Q: The target is the lactose/cellobiose-specific IIB subunit of a PTS system from Erysipelotrichales: MNILLVCGMGASTSIVVNAMKEHLTEEEQDWVIEARSSQDVKEIAGKYDLVLLAPQVRYQKEMVEEYCTPLGVRVMVLDSFAYGTCNGESIMKMVRGELHHG

The starting nanobody, numbered sequentially along its chain, is: EVQLQESGGGLVQAGGSLRLSCAASGSSVSYFSTGWYRQAPGKQREVVAVILDDGFKIYVDSVKGRFTISRDNAKNTVYLQMNSLKPEDTAVYYCNVKLASRRLKEEWGKGTLVTVSS

Computed backbone of the complex, before any changes:
Amino acid sequence: MNILLVCGMGASTSIVVNAMKEHLTEEEQDWVIEARSSQDVKEIAGKYDLVLLAPQVRYQKEMVEEYCTPLGVRVMVLDSFAYGTCNGESIMKMVRGELHHG
Amino acid sequence: EVQLQESGGGLVQAGGSLRLSCAASGSSVSYFSTGWYRQAPGKQREVVAVILDDGFKIYVDSVKGRFTISRDNAKNTVYLQMNSLKPEDTAVYYCNVKLASRRLKEEWGKGTLVTVSS
């Protein structure tokens, strides 16, 4: 699975990405989790299975879906508290739930 | 190392207001977030409000419209303005910072007691 976290401007989102990676199962160790700004999404969305929106960029959900839906890429907004508290376990539970909606 | 000191707790009647302060001291560091958490007797600690590095504010639903988190960078202090207090807001309130580092690092204050009487 290739997962993209779309973030706002501010502190490094690597802390959130690393919190998510710390909760990958043994079977998920080949998953790719990356973070980019919303400016990049149009060019790169096709490389991913799921796009996660940070809460600060929730207002851009419809625009991101315009790029992602034609490519078969799902879009999900992260729970604000899970993101703001760096709760990698909670985030990964939501991600797995979304990917099972197949 | 960052050290956190909370102040502003106390006893207040329902409908009243308190302003909590969390003063940070020590090394200058980049933060990912600063937040207020609370723990009522017999309950797990829960997040109340968080301010992200970019100023984005997050509130638990039960305090929206009543509590305001803010930051004064010149004083290295984060505030929680608590208005329209209810008995269910009674708890020890803790300040927490999450550092902008590759690994999750956080620091906690010692807590300040807020008691809201009916």
């Amino acid at each position: 699975m290739n997962i993209l976290l779309v973030c706002g401007m501010g502190a490094s989102t690597s802390i959130v990405v690393n919190a998510m990676k710390e909760h990958l199962t043994e079977e998920e160790q080949d998953w790719v989790i990356e973070a980019r700004s919303s400016q990049d999404v149009k060019e790169i969305a096709g490389k991913y299975d799921l796009v996660l929106l940070a809460p600060q960029v929730r207002y851009q959900k419809e625009m991101v879906e315009e790029y992602c839906t034609p490519l078969g890429v799902r879009v999900m907004v992260l729970d604000s508290f899970a993101y703001g508290t760096c709760n990698g376990e909670s985030i990964m539970k939501m991600v797995r739930g979304e990917l099972h909606h197949g | 190392e960052v050290q956190l000191q909370e102040s502003g707790g106390g006893l207040v009647q329902a409908g009243g207001s308190l302003r909590l302060s969390c003063a940070a001291s020590g090394s200058s560091v980049s933060y990912f977030s600063t937040g207020w958490y609370r723990q009522a007797p017999g309950k797990q600690r829960e997040v109340v409000a968080v301010i992200l590095d970019d100023g984005f504010k997050i509130y638990v639903d039960s305090v929206k419209g009543r509590f305001t988190i803010s930051r004064d960078n010149a004083k290295n202090t984060v505030y929680l303005q608590m208005n329209s207090l209810k008995p269910e807001d009674t708890a020890v309130y803790y300040c927490n910072v999450k550092l902008a580092s590759r690994r999750l690092k956080e620091e906690w204050g010692k807590g300040t007691l807020v008691t809201v009487s009916s």

A: All structures and binding effects discussed here are computed predictions rather than measurements.

Q: What is your verdict on Y59L with K98T: a help, a hindrance, or neither?

A: A predicted hindrance, so the starting design remains the running best. In the binder's CDR3, Lys98 lies against target Thr85 and Cys86, whereas threonine hydrogen-bonds to the Gly84 backbone. The binder shifts: its Leu99 gains target Ser12 and Cys86, but its Phe32 loses Ile15, Val16 and Tyr83, probably a poor trade. Binder position 59 only grazes target Phe81 either way.

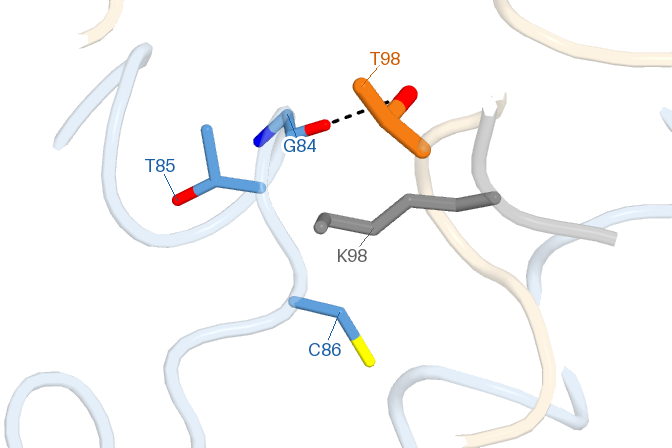
K98T is shown by target Gly84, Thr85 and Cys86, with the old side chain gray, the new one orange and target residues blue. Only one of the repeated predictions is pictured each time, with dashes for its possible hydrogen bonds; the text counts only contacts that most of the models share.

Q: Will the target be bound less tightly after L52I and D54N in CDR2?

A: Yes, less tightly in the prediction. Binder Leu52 touches target Gln56 and Tyr83, while isoleucine keeps only Tyr83. Binder Asp54 hydrogen-bonds to Gln56, while asparagine merely rests against it. Both loosen the hold on Gln56, which may explain the drop.

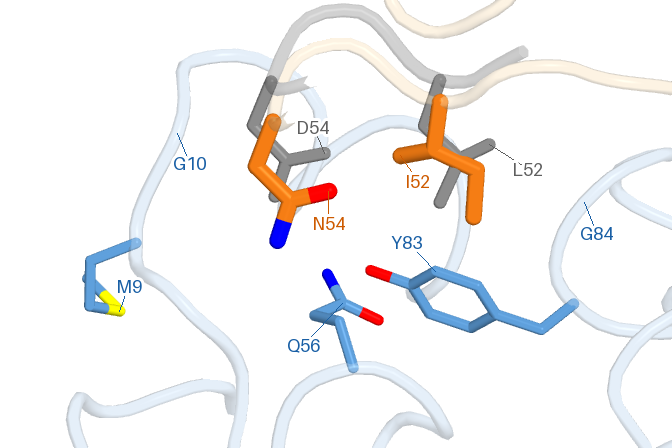
L52I and D54N are shown near target Gln56 and Tyr83.

Q: If I introduce F32L and L104F, does binding go down?

A: Yes, predicted binding drops sharply, and no reliable pose emerges. In CDR1, Phe32 covers target Ile15, Val16, Tyr83, Gly84 and Cys86, and CDR3's Leu104 shares Ile15 and Cys86. Leucine may underfill this greasy patch, or the new ring at 104 may crowd it.

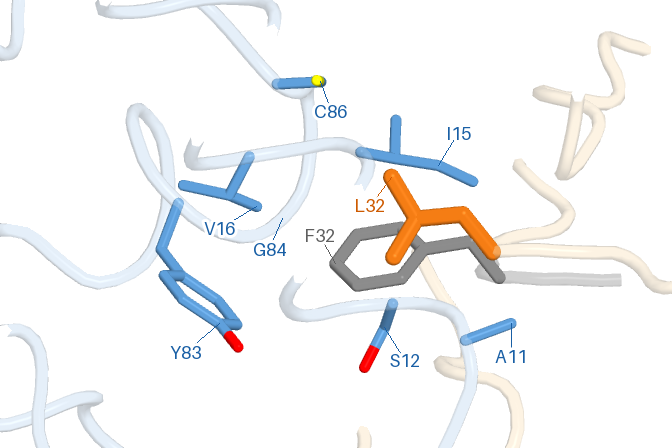
F32L is shown with target Ile15, Val16 and Tyr83.

Q: Do F32L, Y59K, K98H and A100S together help or hinder?

A: They hinder badly, by prediction, leaving the binder's placement uncertain. Binder Tyr59 and Ala100 scarcely meet the target, so suspicion falls on the lost Phe32 ring, or on histidine replacing Lys98 beside target Thr85 and Cys86. No change is isolated, though.

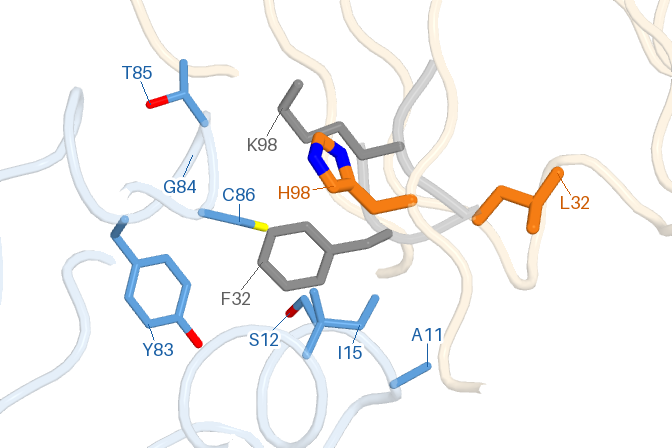
F32L and K98H are shown near target Ile15, Tyr83, Thr85 and Cys86.

Q: Is the target held less tightly after V29F and F32Y?

A: No, more tightly in the model, and this becomes the running best. Binder Tyr32 keeps the phenylalanine's contacts and adds a hydrogen bond to the backbone of target Tyr83, while binder Leu52 gains target Gly84. A ring with a polar tip seems to suit a greasy patch edged by accessible backbone. Binder position 29 makes no lasting contact, though an indirect contribution is possible.

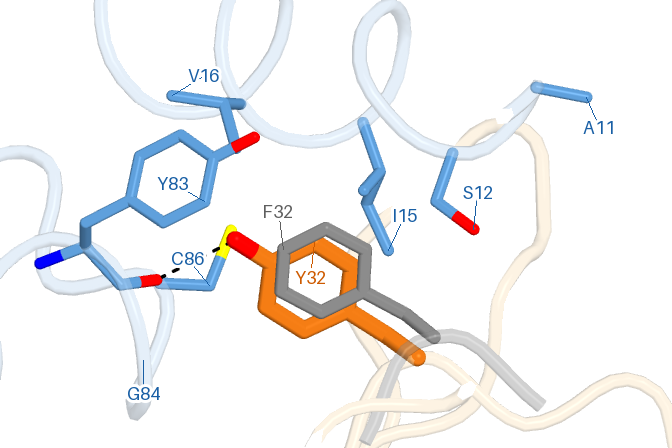
F32Y is shown with target Ile15, Val16, Tyr83 and Cys86.

Q: If I add S33Y and I58T to that, does binding fall?

A: Yes, steeply in the prediction, with no dependable pose. CDR1's small Ser33 hydrogen-bonds to the backbone of target Gly84, where tyrosine may be too bulky. CDR2's Ile58 lies on target Ser80 and Phe81, and threonine would offer them less nonpolar surface.

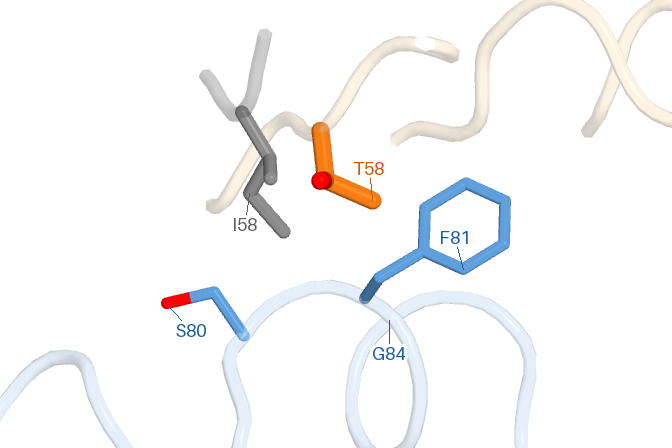
I58T is shown beside target Ser80 and Phe81.

Q: What is the verdict on D54Q with F56M?

A: A large predicted hindrance. Binder Gln54 only brushes target Gln56, losing the aspartate's hydrogen bond. In CDR2, Met56 still meets target Pro55 and Gln56, but a flexible chain may fit against proline less well than a flat ring. Binder Val50 also loses target Phe81.

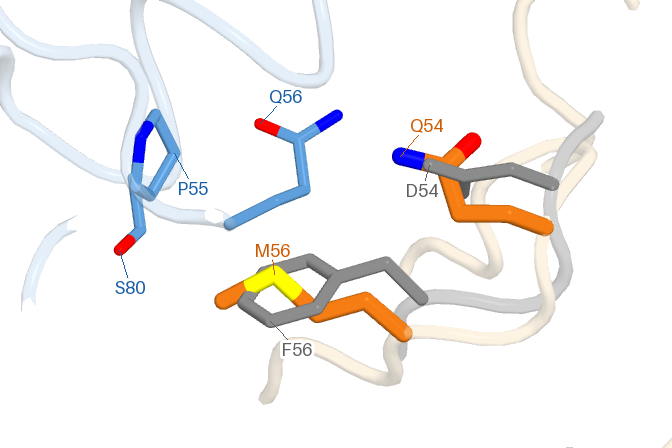
F56M and D54Q are shown by target Pro55 and Gln56.

Q: Will the target be bound less tightly after D54Y and S101W?

A: Yes, far less tightly by prediction, and the pose is unresolved. Binder Asp54, which bonds to target Gln56, and CDR3's Ser101, which skims target Ile15, both give way to large rings. Crowding or the missing bond could be responsible.

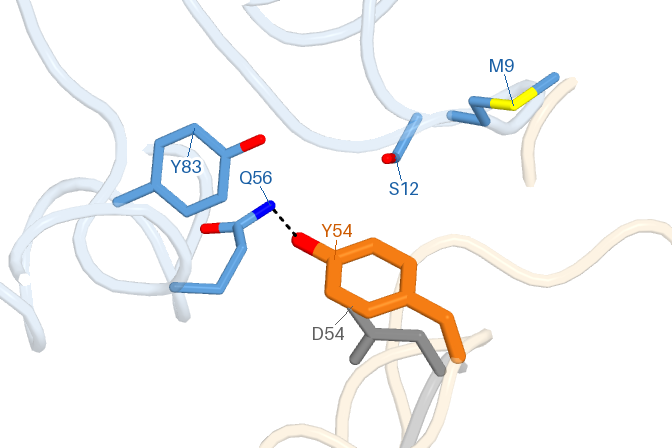
D54Y is shown near target Met9 and Gln56.

Q: With Y32F, V50W, S101F and R103I, does binding go down?

A: Yes, computed binding falls heavily, with no trustworthy pose. Binder position 32 gives up the hydroxyl, but phenylalanine allowed a pose earlier. CDR2's Val50 already sits against target Phe81 and Gly84, so tryptophan may lack room. Binder Ser101 and Arg103 only graze target Ile15 and Glu22, respectively, and their part is unclear.

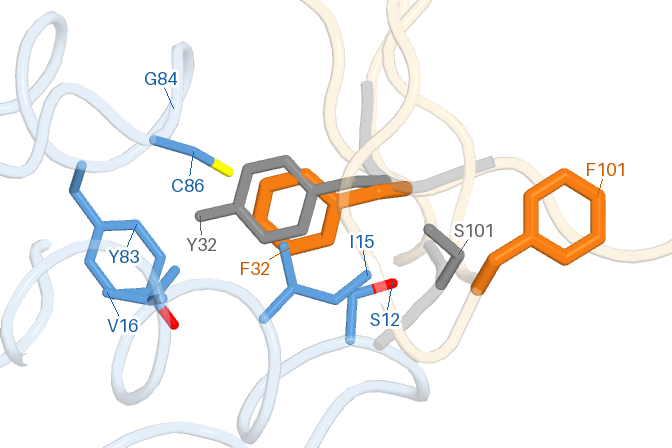
Y32F and S101F are shown near target Ile15, Val16 and Tyr83.

Q: Is Y32F with Y59Q a help, a hindrance, or neither?

A: A hindrance in the model. Binder Phe32 covers the same patch plus target Ser12, but loses the hydrogen bond to Tyr83. Binder Leu52 loses target Gly84, although framework Val47 gains Thr85. Since binder position 59 remains marginal, this suggests the hydroxyl matters.

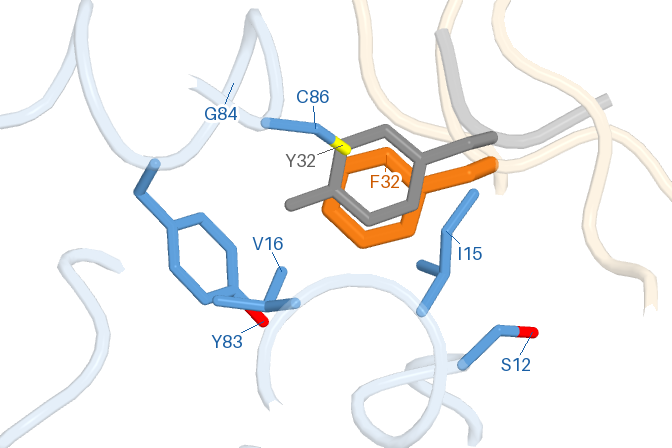
Y32F is shown with target Ser12, Ile15 and Tyr83.

Q: Is the target bound less tightly after Y32Q and K98N?

A: Yes, much less tightly as predicted, with no settled pose. Glutamine can hydrogen-bond but lacks the broad face that binder Tyr32 lays on target Ile15 and Val16. Asparagine also shortens the side chain that meets target Thr85 from binder position 98.

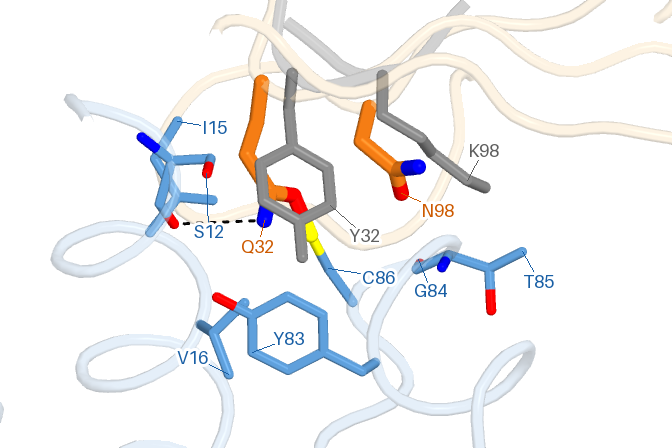
Y32Q and K98N are shown near target Ile15, Tyr83 and Thr85.

Q: If I introduce S33T, D54V, I58L and L99I, does binding drop?

A: Yes, the predicted drop is large. Binder positions 33 and 54 lose their hydrogen bonds to target Gly84 and Gln56, Leu58 keeps target Ser80 but not Phe81, and position 99 still just skims Ile15. Binder Tyr32 loses Ile15, Val16 and its bond to Tyr83. New contacts from binder Asp53 to target Ala11, and Val47 to Thr85, apparently cannot compensate.

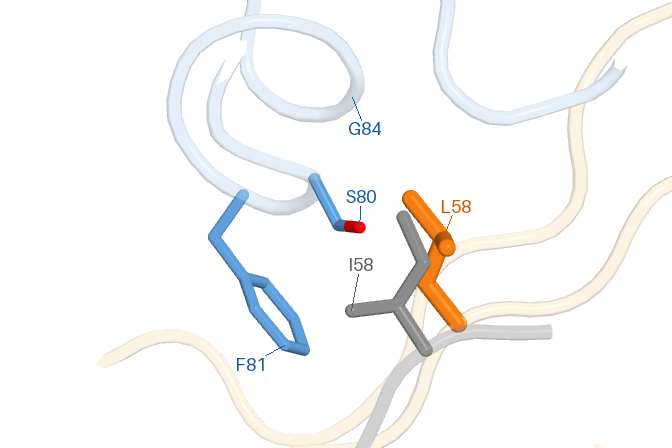
I58L is shown by target Ser80 and Phe81.

Q: How do you judge F56Y with Y59P?

A: As a severe predicted hindrance, without a credible pose. Binder Phe56 rests on target Pro55 and Gln56, where an added hydroxyl might not fit. Binder Tyr59 hardly touches the target, but proline could distort the strand carrying neighboring Ile58.

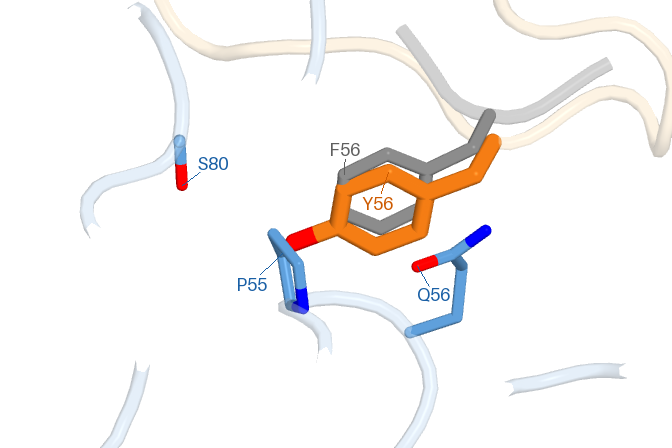
F56Y is shown beside target Pro55 and Gln56.

Q: Will the target be held less tightly after D53N and K98I?

A: No, more tightly in the prediction, making this the running best. CDR2's Asp53 has no stable contact, whereas asparagine hydrogen-bonds to target Ser12. Binder Ile98 meets target Thr85 as lysine does, but with an uncharged, nonpolar side chain. Either change, or both, could supply the gain.

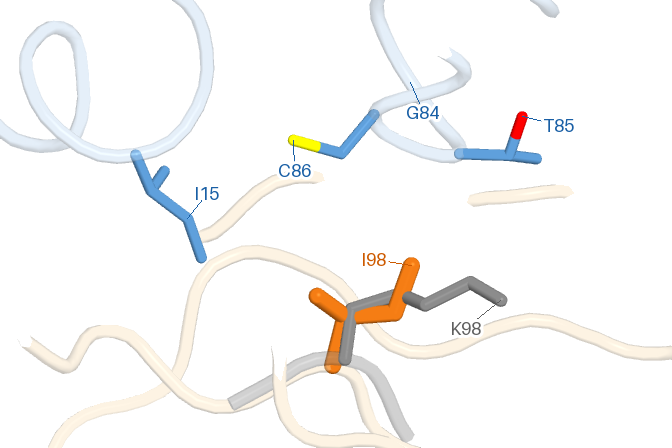
K98I is shown near target Thr85 and Cys86.

Q: If I then add F56V and Y59N, does binding go down?

A: Yes, markedly in the model. Binder Val56 loses target Pro55 and barely reaches Gln56, while position 59 stays peripheral to target Phe81. Valine is probably too short to replace the ring.

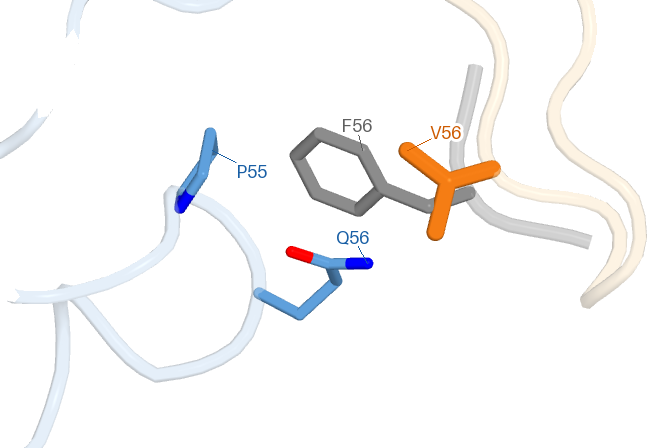
F56V is shown with target Pro55 and Gln56.

Q: Do Y32D and F56L help, hinder, or neither?

A: They are predicted to hinder greatly, and no clear pose remains. Aspartate at binder position 32 would bring a charge to the greasy patch around target Ile15 and Val16. Leucine at 56 also removes the ring lying on target Pro55.

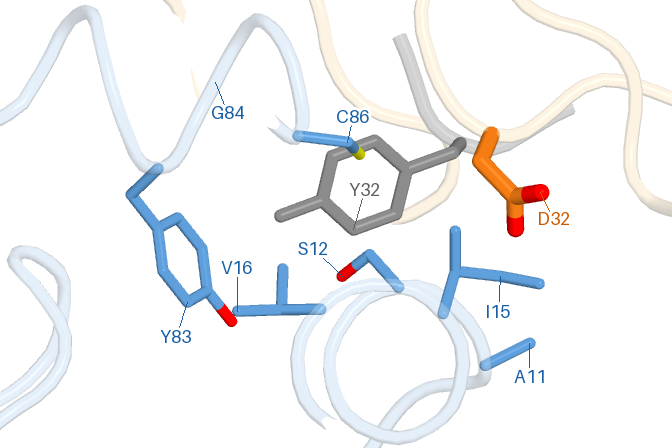
Y32D is shown near target Ile15, Val16 and Tyr83.

Q: Is the target bound less tightly after S33Y and L52Q?

A: Yes, far less tightly by prediction, despite new contacts. Binder Tyr33 trades serine's bond to target Gly84 for contact with Thr85 and Cys86. Binder Gln52 hydrogen-bonds to the backbones of Tyr83 and Gly84, where leucine only packs, and touches Ser12. Binder Phe56 and Leu104 gain target Tyr83 and Ala19, respectively. But binder Tyr32 loses Val16, Gly84 and its bond to Tyr83, which seems to matter more.

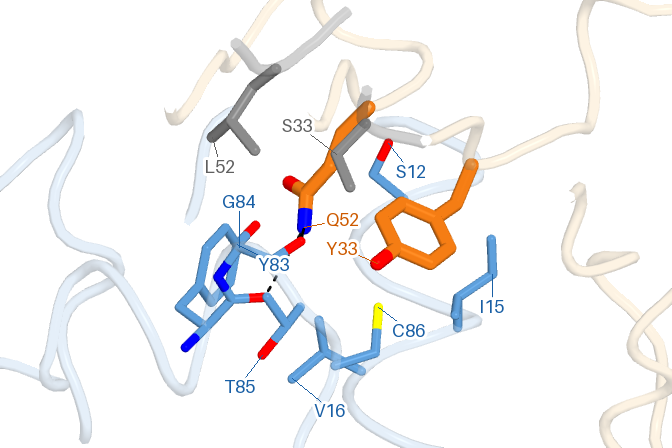
L52Q and S33Y are shown near target Tyr83, Gly84, Thr85 and Cys86.

Q: With Y32V and V50Y, does binding fall?

A: Yes, predicted binding falls sharply, and the pose is undetermined. Valine probably cannot span binder Tyr32's patch from target Ile15 to Tyr83, while tyrosine at binder position 50 may crowd target Phe81 and Gly84.

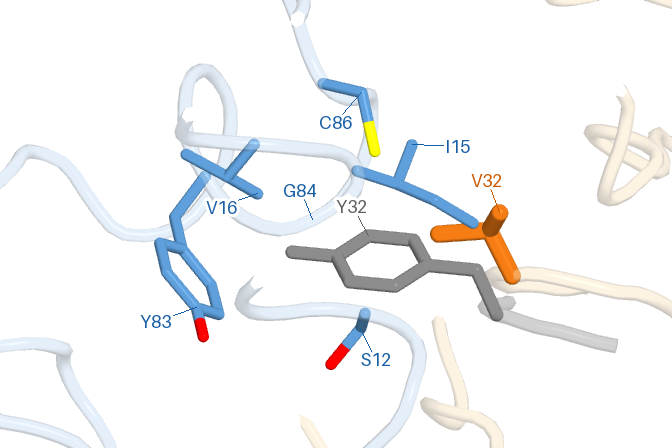
Y32V is shown with target Ile15, Val16 and Tyr83.

Q: What is your verdict on T34E, A100L, R103G and L104V?

A: A predicted help, and the new running best. Binder Leu100 settles on target Ile15, which alanine only skims, and Val104 keeps leucine's contact with target Cys86. Binder Asp54 also gains target Met9. Binder position 34 has no lasting contact and 103 stays marginal. Better nonpolar coverage of Ile15 is a plausible cause, but no change is tested alone.

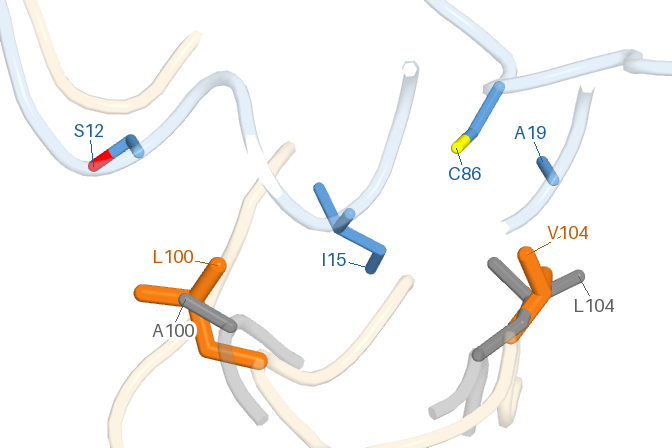
L104V and A100L are shown near target Ile15 and Cys86.

Q: Which design is best overall?

A: This last one, which carries V29F, F32Y, T34E, D53N, K98I, A100L, R103G and L104V. It has a confidently modelled interface and is predicted to bind far better than the start: EVQLQESGGGLVQAGGSLRLSCAASGSSFSYYSEGWYRQAPGKQREVVAVILNDGFKIYVDSVKGRFTISRDNAKNTVYLQMNSLKPEDTAVYYCNVILLSRGVKEEWGKGTLVTVSS

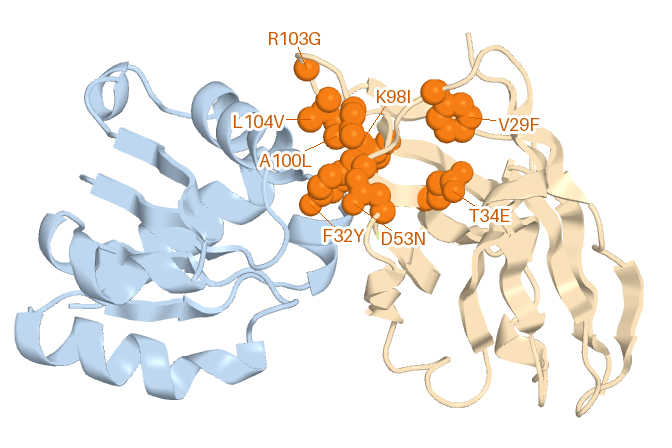
The final complex is shown with the target pale blue, the binder pale orange and side chains that differ from the start as orange spheres.

Q: What does this target want from a binder?

A: The predictions favor an aromatic ring at binder position 32, preferably tyrosine, covering target Ile15, Val16 and Cys86 while bonding to the Tyr83 backbone. They favor small polar side chains for the other hydrogen bonds: binder Ser33 to the Gly84 backbone, Asn53 to Ser12, and Asp54 to Gln56.

Nonpolar side chains carry the rest. Binder Phe56 lies on target Pro55, and Leu52 on Tyr83 and Gly84. Binder Val47, Val50, Ile58 and Val60 gather around target Phe81, while Ile98, Leu100 and Val104 meet Thr85, Ile15 and Cys86, respectively.

Because changes come in groups, individual preferences are inferences. Still, the predictions argue against losing the ring at binder position 32 or 56, putting bulky rings at 33 or 50, replacing Asp54, or gaining new contacts at the cost of dislodging Tyr32.